Client: What surface does my antibody Fv cover on its target, an RNA-binding protein from the Terrabacteria group, or possibly one domain of it?

The target sequence is: MDKLGKILPQVLRRQPGGGRLLGTQVAVAFRSIIGAEPARLCDEVELRSGTLLVTTSSPALAHQLRLDAETIVERLNGLDLGRRVRALRVRIGRSTVVD

The starting VH and VL are: VH: EVQLVESGGGVVQPGRSLRLSCAASGFTFSSYAMHWVRQAPGKGLEWVAVILSDGSNKYYADSVKGRFTISRDNSKSTLYLQMNNLRAEDTAVYYCARDKQENPFPYFIPPIILDYWGQGTLVTVSS VL: QSVLTQPPSVSAAPGQKVTISCSGSSSNILFFSVSWYQQLPGTAPKLLIYDNNKRPSGIPDRFSGSKSGTSATLGITGLQTGDEADYYCGTNQFLKIILVFGGGTKLTVL

Co-folded model of the target and the binder:
């Protein structure tokens, strides 16, 4: 996965002030690593103080992500996105609809 | 019309090497990830390897890691599989297959869907 | 450890309906779409169904697919003798860049 930085979604490249979007880049990279289809079940993905917080309403996905947390963190850090991820934490919760 | 033609199969002894080729035509080869899939005689399908369109991202089944190398030459529209240290369990028909997803530039793991297949080339590994 | 389980064989008479199951787990079918491949005797596999239930151009609508939980099903109606083939399900494996196939199902039309 050492080339993931070259294939980040086009929408990130259009954002002004790229440095302030580093947490967003980690969240996008996370969704890319687990796959587009399971990523749709991740209602929130947020990097806070080196911890990637993932909220899903799927207990099965939460279990799977917890099993693979170390691998996911290792892959994210291998991308050298300018932010270090120390841990992945998963919460089972309800989707919050903002729109 | 999309065509994939494999070649390079044959009979070899265990421990030896063999290189397979797949000549592609009828589509923009450089825009597609390409796969090898094998089928042992009387058995089911086993995915072997994928190479992404740029030729630098490669992934392998655990059963062949460290022994097989997938590669491509986009200027010749040709896919390759270098198979080293062959074992009896590598005996199979080897198919070249195209990933349906054009330009898997998406860094993430897309659905893998093999929409066109070659006719296969037989590799027999026996003493 | 077979990741995707299919019945080894199914059979039915011409004109009838048959279903072929594919059982997986939370590391594949639950979160990833399923494809189906038809392999006629002596030939290479051919894509039959993708994205759980979509047919490529040229595949008649008597072939259908569905997915529920960790299982997928291929349905074939109006069976013809030309449908006699091996059928394989395939899907992604979580956190791996691999295609995992089921063990295959031999359909006999008698």
């Amino acid at each position: 996965m050492d080339k993931l930085g070259k294939i980040l979604p086009q929408v990130l490249r259009r954002q002004p002030g790229g440095g302030r979007l580093l947490g967003t880049q980690v969240a996008v990279a996370f969704r890319s690593i687990i796959g587009a289809e399971p990523a749709r079940l991740c209602d929130e993905v947020e990097l806070r103080s080196g911890t990637l917080l993932v909220t899903t309403s799927s207990p099965a996905l939460a279990h799977q992500l917890r099993l693979d947390a170390e691998t996911i963190v290792e892959r994210l850090n291998g991308l050298d996105l300018g932010r270090r991820v120390r841990a992945l934490r998963v919460r089972i919760g309800r989707s919050t609809v903002v729109d | 019309e999309v065509q994939l033609v494999e070649s390079g199969g044959g009979v070899v002894q265990p421990g030896r090497s063999l290189r397979l080729s797949c000549a592609a035509s009828g589509f923009t080869f450089s825009s597609y990830a390409m796969h090898w899939v094998r089928q042992a005689p009387g058995k089911g399908l086993e995915w072997v390897a994928v190479i992404l369109s740029d030729g630098s991202n490669k992934y392998y089944a655990d059963s062949v890691k460290g022994r097989f190398t997938i590669s491509r030459d986009n200027s010749k529209s040709t896919l390759y599989l270098q198979m080293n240290n062959l074992r009896a369990e590598d005996t199979a028909v080897y198919y070249c297959a195209r990933d349906k997803q054009e330009n898997p530039f998406p860094y993430f793991i897309p659905p893998i869907i093999l929409d066109y297949w070659g006719q296969g080339t037989l590799v027999t590994v026996s003493s | 450890q077979s990741v995707l389980t299919q019945p080894p064989s199914v059979s039915a008479a011409p004109g009838q309906k048959v279903t072929i199951s594919c059982s997986g787990s939370s590391s594949n079918i639950l979160f990833f779409s399923v494809s189906w491949y038809q392999q006629l005797p002596g030939t290479a596999p051919k894509l039959l169904i993708y994205d759980n239930n979509k047919r490529p151009s040229g595949i008649p609508d008597r072939f259908s697919g569905s997915k529920s939980g960790t299982s997928a099903t291929l349905g074939i109606t109006g069976l013809q003798t030309g449908d006699e083939a091996d059928y394989y399900c395939g899907t992604n494996q979580f956190l791996k860049i691999i295609l995992v196939f089921g063990g295959g199902t031999k359909l006999t039309v008698l």

Consultant: It covers a mostly helical surface that mixes nonpolar and charged side chains, plus a stretch near the N-terminus. Every structure and outcome here is computed, not measured. Numbering runs sequentially along each chain. Binder residues carry VH or VL, and the rest are the target's.

Client: The first candidate changes VH phenylalanine 105 to asparagine and VL phenylalanine 32 to histidine. The former, in CDR-H3, has no stable contact, while the latter, in CDR-L1, rests on Pro38. Is it going to bind worse?

Consultant: Yes, it is predicted to bind worse, and no reliable pose emerges. Losing nonpolar surface may be the cause, but neither substitution can be singled out.

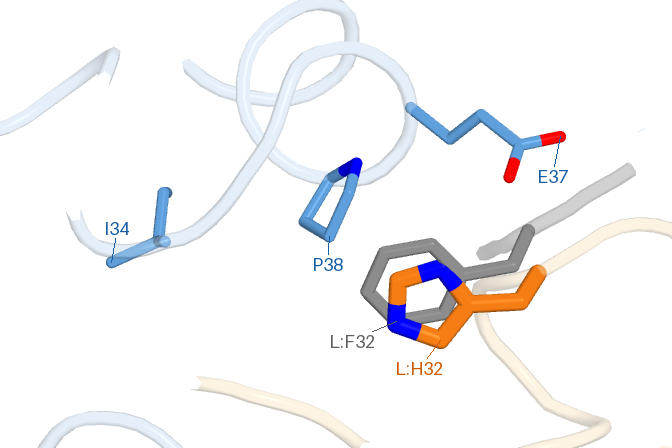
VL phenylalanine 32 to histidine near Ile34, Glu37 and Pro38, with the old side chain gray, the new one orange and target residues blue. Each close-up shows one of several predicted models, with close polar atoms joined by dashes; the text counts only contacts that most of the models share.

Client: Take VL serine 33 to tyrosine with VL leucine 95 to phenylalanine. The serine hydrogen-bonds to Glu37. The leucine, in CDR-L3, lies against Ile33, Ile34, Asp68 and Ile72, and its backbone bonds to Arg75. Does binding go down?

Consultant: Yes, predicted binding goes down, and the binder cannot be placed with confidence. Either ring might crowd a site that suits a smaller residue.

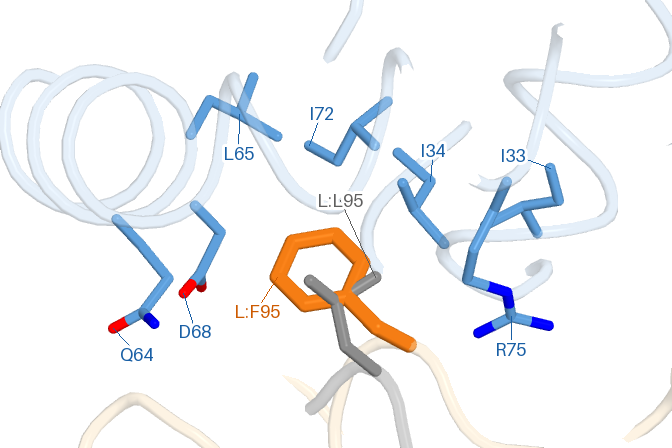
VL leucine 95 to phenylalanine, with surrounding residues including Ile33, Ile34, Asp68, Ile72 and Arg75.

Client: VL isoleucine 97, which touches Met1, to leucine: keep or toss?

Consultant: Either, since predicted binding is about the same, so the starting design remains the current lead. The Met1 contact goes, as does one between VL Phe94 and Leu65, suggesting that neither matters much.

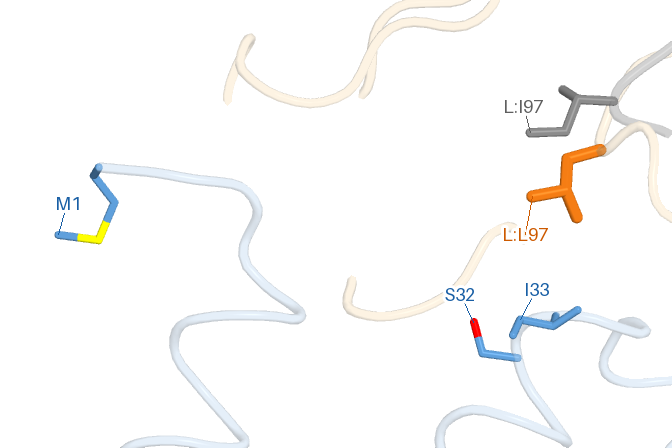
VL isoleucine 97 to leucine, shown with Met1, Ser32 and Ile33.

Client: Consider VH phenylalanine 108 to tyrosine with VL phenylalanine 31 to glycine. The VH ring sits on Ser32 and Ala36, and the VL ring on Pro38, Leu41, Ala60 and Leu61. What is the consequence?

Consultant: Decline, and a large one in the prediction, with no dependable pose. Glycine strips the cover from a hydrophobic patch, a plausible cause, though the tyrosine's hydroxyl could also contribute.

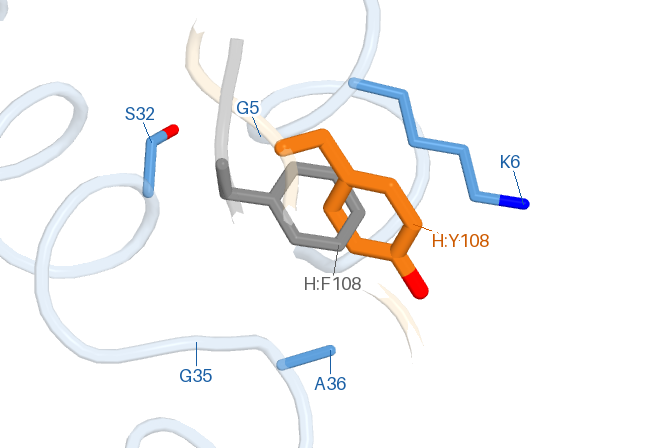
VH phenylalanine 108 to tyrosine, with nearby residues including Ser32, Gly35 and Ala36.

Client: VH isoleucine 109 only grazes Ser32, Ile33, Gly35 and Ala36. Is changing it to threonine going to weaken binding?

Consultant: No, predicted binding is better, and this becomes the current lead. The pose shifts, and the threonine hydrogen-bonds to Ser32 while settling against Gly35 and Ala36. VH Phe108 leaves Ala36, and VL Ile97 leaves Met1. A smaller side chain with a hydroxyl probably fits better beside these small residues.

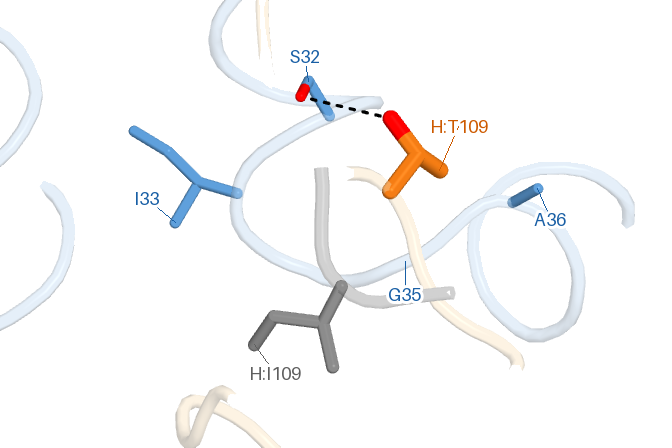
VH isoleucine 109 to threonine beside Ser32, Ile33, Gly35 and Ala36.

Client: VL leucine 95 now touches Ile34, Asp68, Thr71 and Ile72, with its backbone bond to Arg75. After changing it to methionine, does binding drop?

Consultant: No, it stays level in the prediction, so the leucine remains. Methionine keeps the bond and lies against Ile33, Asp68, Ile72 and Arg75, apparently doing the same nonpolar job. VH Thr109 loses its hydrogen bond and packing, so those may be dispensable.

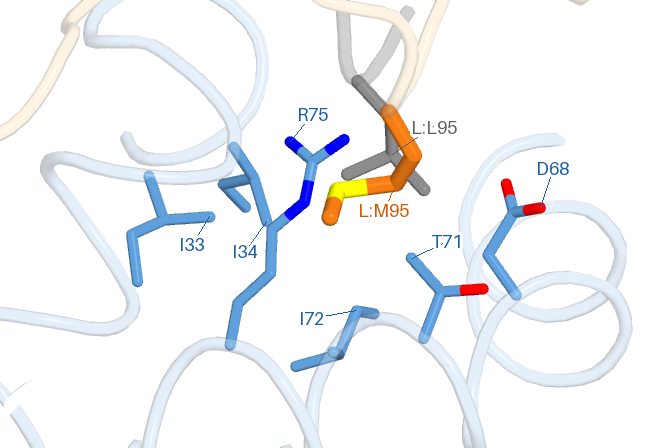
VL leucine 95 to methionine among Ile33, Ile34, Asp68, Thr71, Ile72 and Arg75.

Client: VL phenylalanine 32, still on Pro38, to histidine on its own: keep or toss?

Consultant: Toss, as predicted binding worsens. Histidine only brushes Ile34 and Glu37, and the pose moves. VH Phe108 gains Ser32, but VH Tyr107 loses it, and VH Thr109 loses its hydrogen bond and Ala36. A polar ring may suit this spot poorly, or the rearrangement may be the cost.

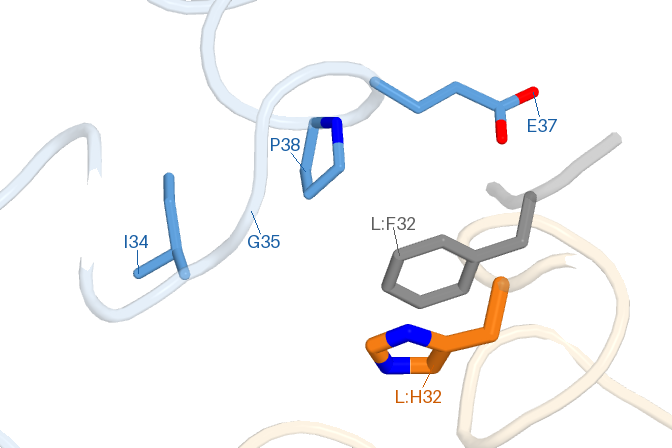
VL phenylalanine 32 to histidine, shown with Ile34, Gly35, Glu37 and Pro38.

Client: Try VH tyrosine 107 to methionine with VL phenylalanine 32 to valine. The tyrosine touches Ala29 and Ser32, and the phenylalanine touches Pro38. One word?

Consultant: Improvement, as predicted, and both enter the current lead. In a shifted pose, the methionine lies along Arg75, Gly78 and Leu79, its backbone bonding to Arg75. VH Phe108 gains Ser32, Ile33 and Leu79, while VH Thr109 loses its bond and packing. The valine merely skims Glu37, so a ring on Pro38 is not required here. The new nonpolar packing around Leu79 may explain the gain, but the credit belongs to the pair.

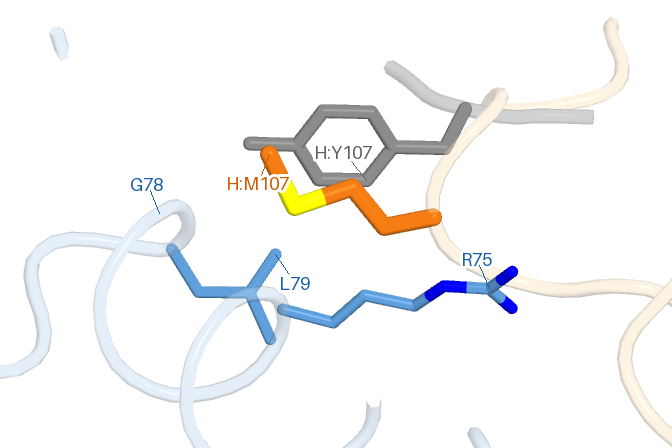
VH tyrosine 107 to methionine by Arg75, Gly78 and Leu79, with the old binder laid onto the new pose.

Client: What about VL serine 26 to histidine with VL phenylalanine 31 to tryptophan? The serine hardly reaches Gln64, and the ring covers Pro38, Leu41, Ala60, Leu61 and Gln64. Will this bind worse?

Consultant: No, about equally in the prediction, so neither is adopted. Tryptophan covers the same patch and adds a hydrogen bond to Gln64, while histidine just grazes Ala60 and Gln64. The patch seems to accept either aromatic, with no net benefit evident from the bond.

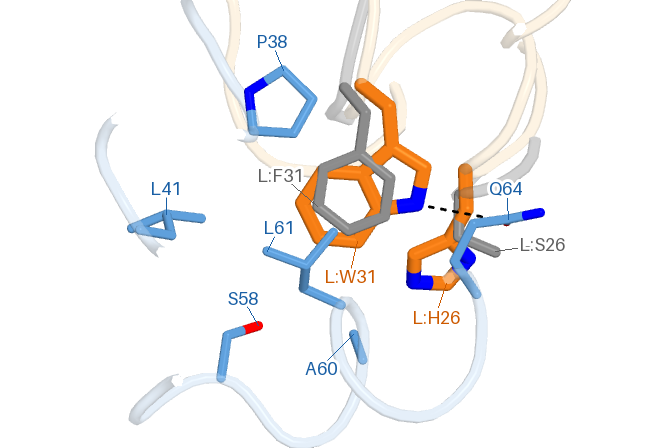
VL phenylalanine 31 to tryptophan and VL serine 26 to histidine, with residues including Pro38, Leu41, Ala60, Leu61 and Gln64.

Client: VL isoleucine 97 now has no lasting target contact. After changing it to histidine, does binding go down?

Consultant: No, predicted binding goes up instead, and the histidine joins the current lead. It makes no lasting contact either, and VH Met107 loses Gly78. The contacts do not explain this gain.

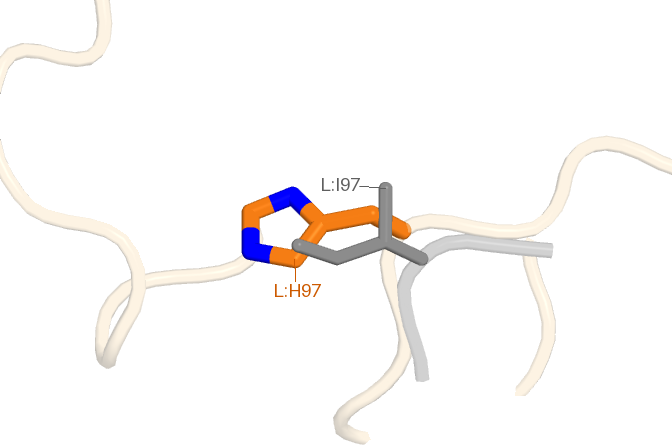
VL isoleucine 97 to histidine, with no target residue close enough to draw.

Client: VL leucine 95 sits on Ile33, Asp68 and Ile72, its backbone bonded to Arg75. Changing it to valine: keep or toss?

Consultant: Either, as predicted binding is essentially unaffected, and the leucine stays. Valine keeps those contacts and adds Ile34. The pose shifts, giving backbone bonds from VH Pro106 to Arg75 and VH Met107 to Ile33. VH Met107 trades packing on Arg75 for Ser32, and VH Phe108 leaves Ile33 and Leu79. Gains and losses seem to cancel.

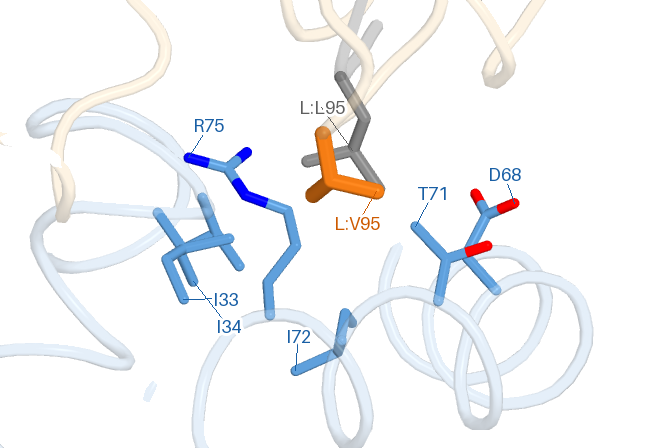
VL leucine 95 to valine among Ile33, Ile34, Asp68, Thr71, Ile72 and Arg75.

Client: VL phenylalanine 94 rests against Ile34 and Gln64. How would you sum up changing it to leucine?

Consultant: Decline, by the prediction, so the phenylalanine stays. Leucine holds Gln64 but loses Ile34, and a new contact between VL Phe31 and Leu41 does not compensate. The ring's reach is probably needed to span both residues.

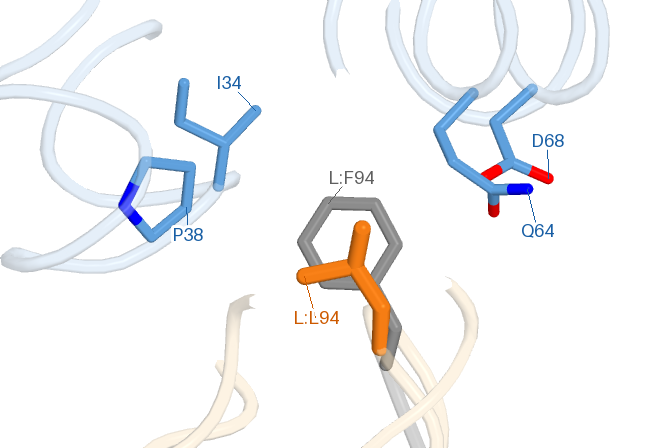
VL phenylalanine 94 to leucine, shown with Ile34, Pro38, Gln64 and Asp68.

Client: Take VH phenylalanine 105 to leucine with VL leucine 95 to arginine. The phenylalanine now touches Leu4 and Ile7, and the leucine has its Ile33, Asp68, Ile72 and Arg75 contacts. Is this going to bind worse?

Consultant: Yes, far worse in the prediction. Arginine forms a salt bridge with Asp68 but gives up the packing and backbone bond, and VH Leu105 has no stable contact. As the pose shifts, VH Phe108 loses Ser32 and VL Phe94 loses Ile34, though VL Phe31 gains Leu41 and VL Ser33 gains Glu37. The salt bridge seems a poor trade for nonpolar packing, but both substitutions may contribute.

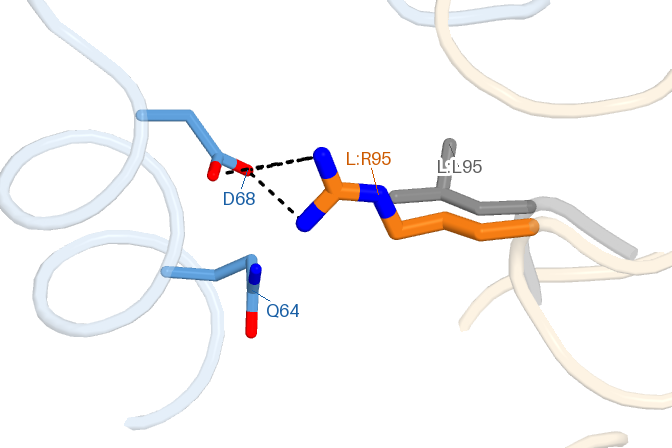
VL leucine 95 to arginine near Gln64 and Asp68, with the old binder laid onto the new pose.

Client: After changing only VH phenylalanine 105, on Leu4 and Ile7, to valine, does binding fall?

Consultant: No, it is expected to stay level, and the current lead stands. Valine keeps Leu4 and loses Ile7, so a full ring appears optional here.

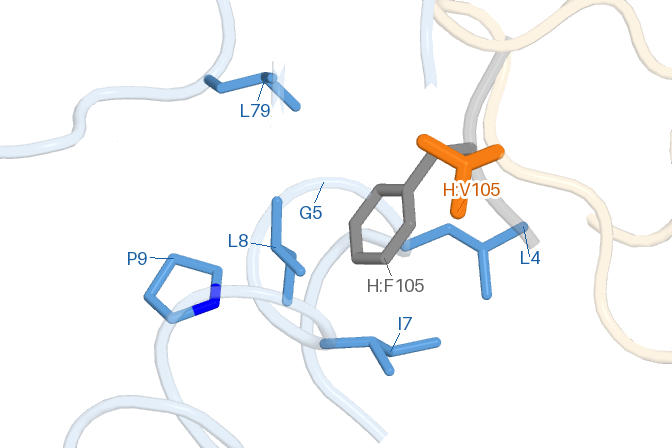
VH phenylalanine 105 to valine, with residues including Leu4, Ile7, Leu8 and Leu79.

Client: Consider VH threonine 109 to glutamate with VL asparagine 52 to aspartate. The threonine now just brushes Ile33 and Arg75, while the asparagine, in CDR-L2, hydrogen-bonds to Glu37. Keep or toss?

Consultant: Toss, because predicted binding worsens greatly. Glutamate gains a salt bridge with Arg75, but aspartate loses Glu37, and the salt bridge from framework residue VL Lys67 to Glu37 disappears too. Repulsion between the aspartate and Glu37 is plausible, though the pair does not isolate it.

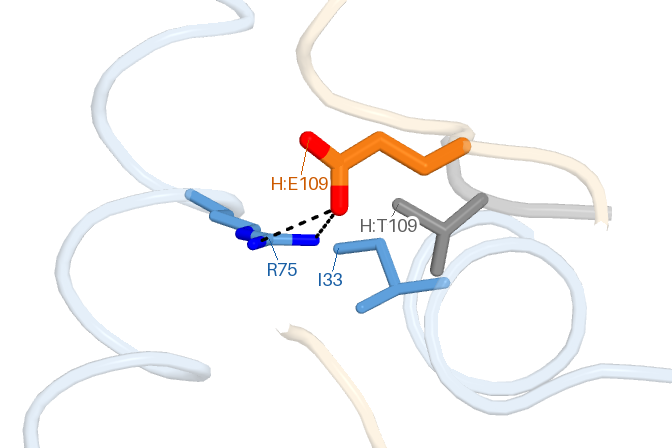
VH threonine 109 to glutamate beside Ile33 and Arg75.

Client: Try VH methionine 107 to tyrosine with VL valine 32 to phenylalanine, restoring the starting residues. The methionine touches Arg75 and Leu79 and bonds to Arg75 through its backbone, while the valine skims Glu37. One word?

Consultant: Decline, and the predicted drop is large. The pose shifts, with the tyrosine on Ser32, the phenylalanine on Pro38, VL Ser33 bonded to Glu37 and VL Phe31 trading Gln64 for Leu41. The methionine's contacts vanish, and VH Phe108 leaves Ile33 and Leu79. This supports the value of packing around Leu79, again without separating the pair.

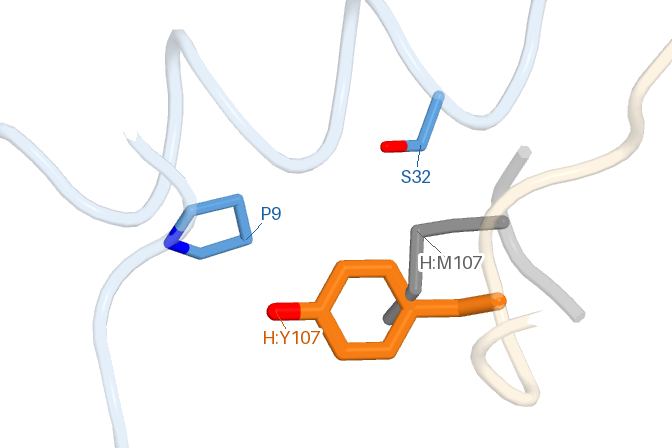
VH methionine 107 to tyrosine near Pro9 and Ser32, with the old binder laid onto the new pose.

Client: Take VL asparagine 52 to lysine with VL leucine 95 to aspartate. The asparagine bonds to Glu37, and the leucine touches Ile33, Asp68 and Ile72, with its backbone bond to Arg75. Is this going to bind worse?

Consultant: Yes, it is predicted to be far worse, with no trustworthy pose. Aspartate would put a negative charge among isoleucines and beside Asp68, which is probably unfavorable. The lysine's share is unknown.

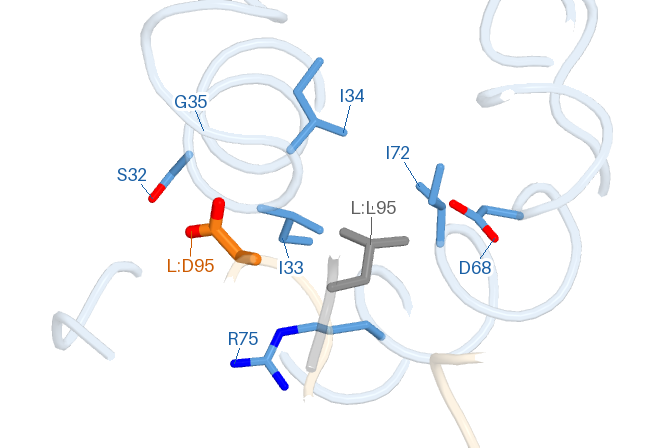
VL leucine 95 to aspartate, with surrounding residues including Ile33, Ile34, Asp68, Ile72 and Arg75.

Client: Which design is best overall?

Consultant: The current lead, carrying VH isoleucine 109 to threonine, VH tyrosine 107 to methionine, VL phenylalanine 32 to valine and VL isoleucine 97 to histidine. It is predicted to bind far better than the start, with a confidently modelled interface.

Its sequences are: VH: EVQLVESGGGVVQPGRSLRLSCAASGFTFSSYAMHWVRQAPGKGLEWVAVILSDGSNKYYADSVKGRFTISRDNSKSTLYLQMNNLRAEDTAVYYCARDKQENPFPMFTPPIILDYWGQGTLVTVSS VL: QSVLTQPPSVSAAPGQKVTISCSGSSSNILFVSVSWYQQLPGTAPKLLIYDNNKRPSGIPDRFSGSKSGTSATLGITGLQTGDEADYYCGTNQFLKHILVFGGGTKLTVL

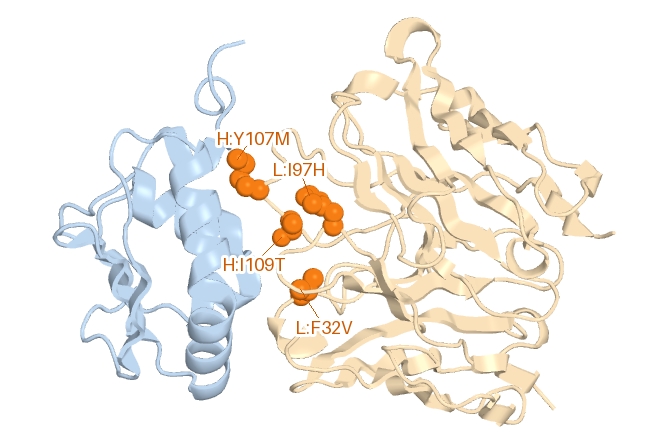
The whole final complex, with the target pale blue, the binder pale orange and side chains that differ from the start as orange spheres.

Client: What does this target want from a binder?

Consultant: The predictions favor nonpolar packing supported by a few polar contacts. That means an aromatic at VL 31 over Pro38, Ala60 and Leu61, phenylalanine at VL 94 across Ile34 and Gln64, and leucine, methionine or valine at VL 95 against Ile33 and Ile72. They favor VH Met107, paired with VL Val32, reaching Arg75 and Leu79 alongside VH Phe108. VL Asn52 and VL Lys67 hold Glu37, and VH 105 takes phenylalanine or valine against Leu4. VH Thr109 and VL His97 are favored too, despite little final contact.

The predictions disfavor leucine at VL 94 and histidine at VL 32. On evidence from paired substitutions only, they also disfavor glycine at VL 31, charge or a ring at VL 95, and charge at VL 52. Neither candidate that gains a salt bridge makes up for the contacts it loses.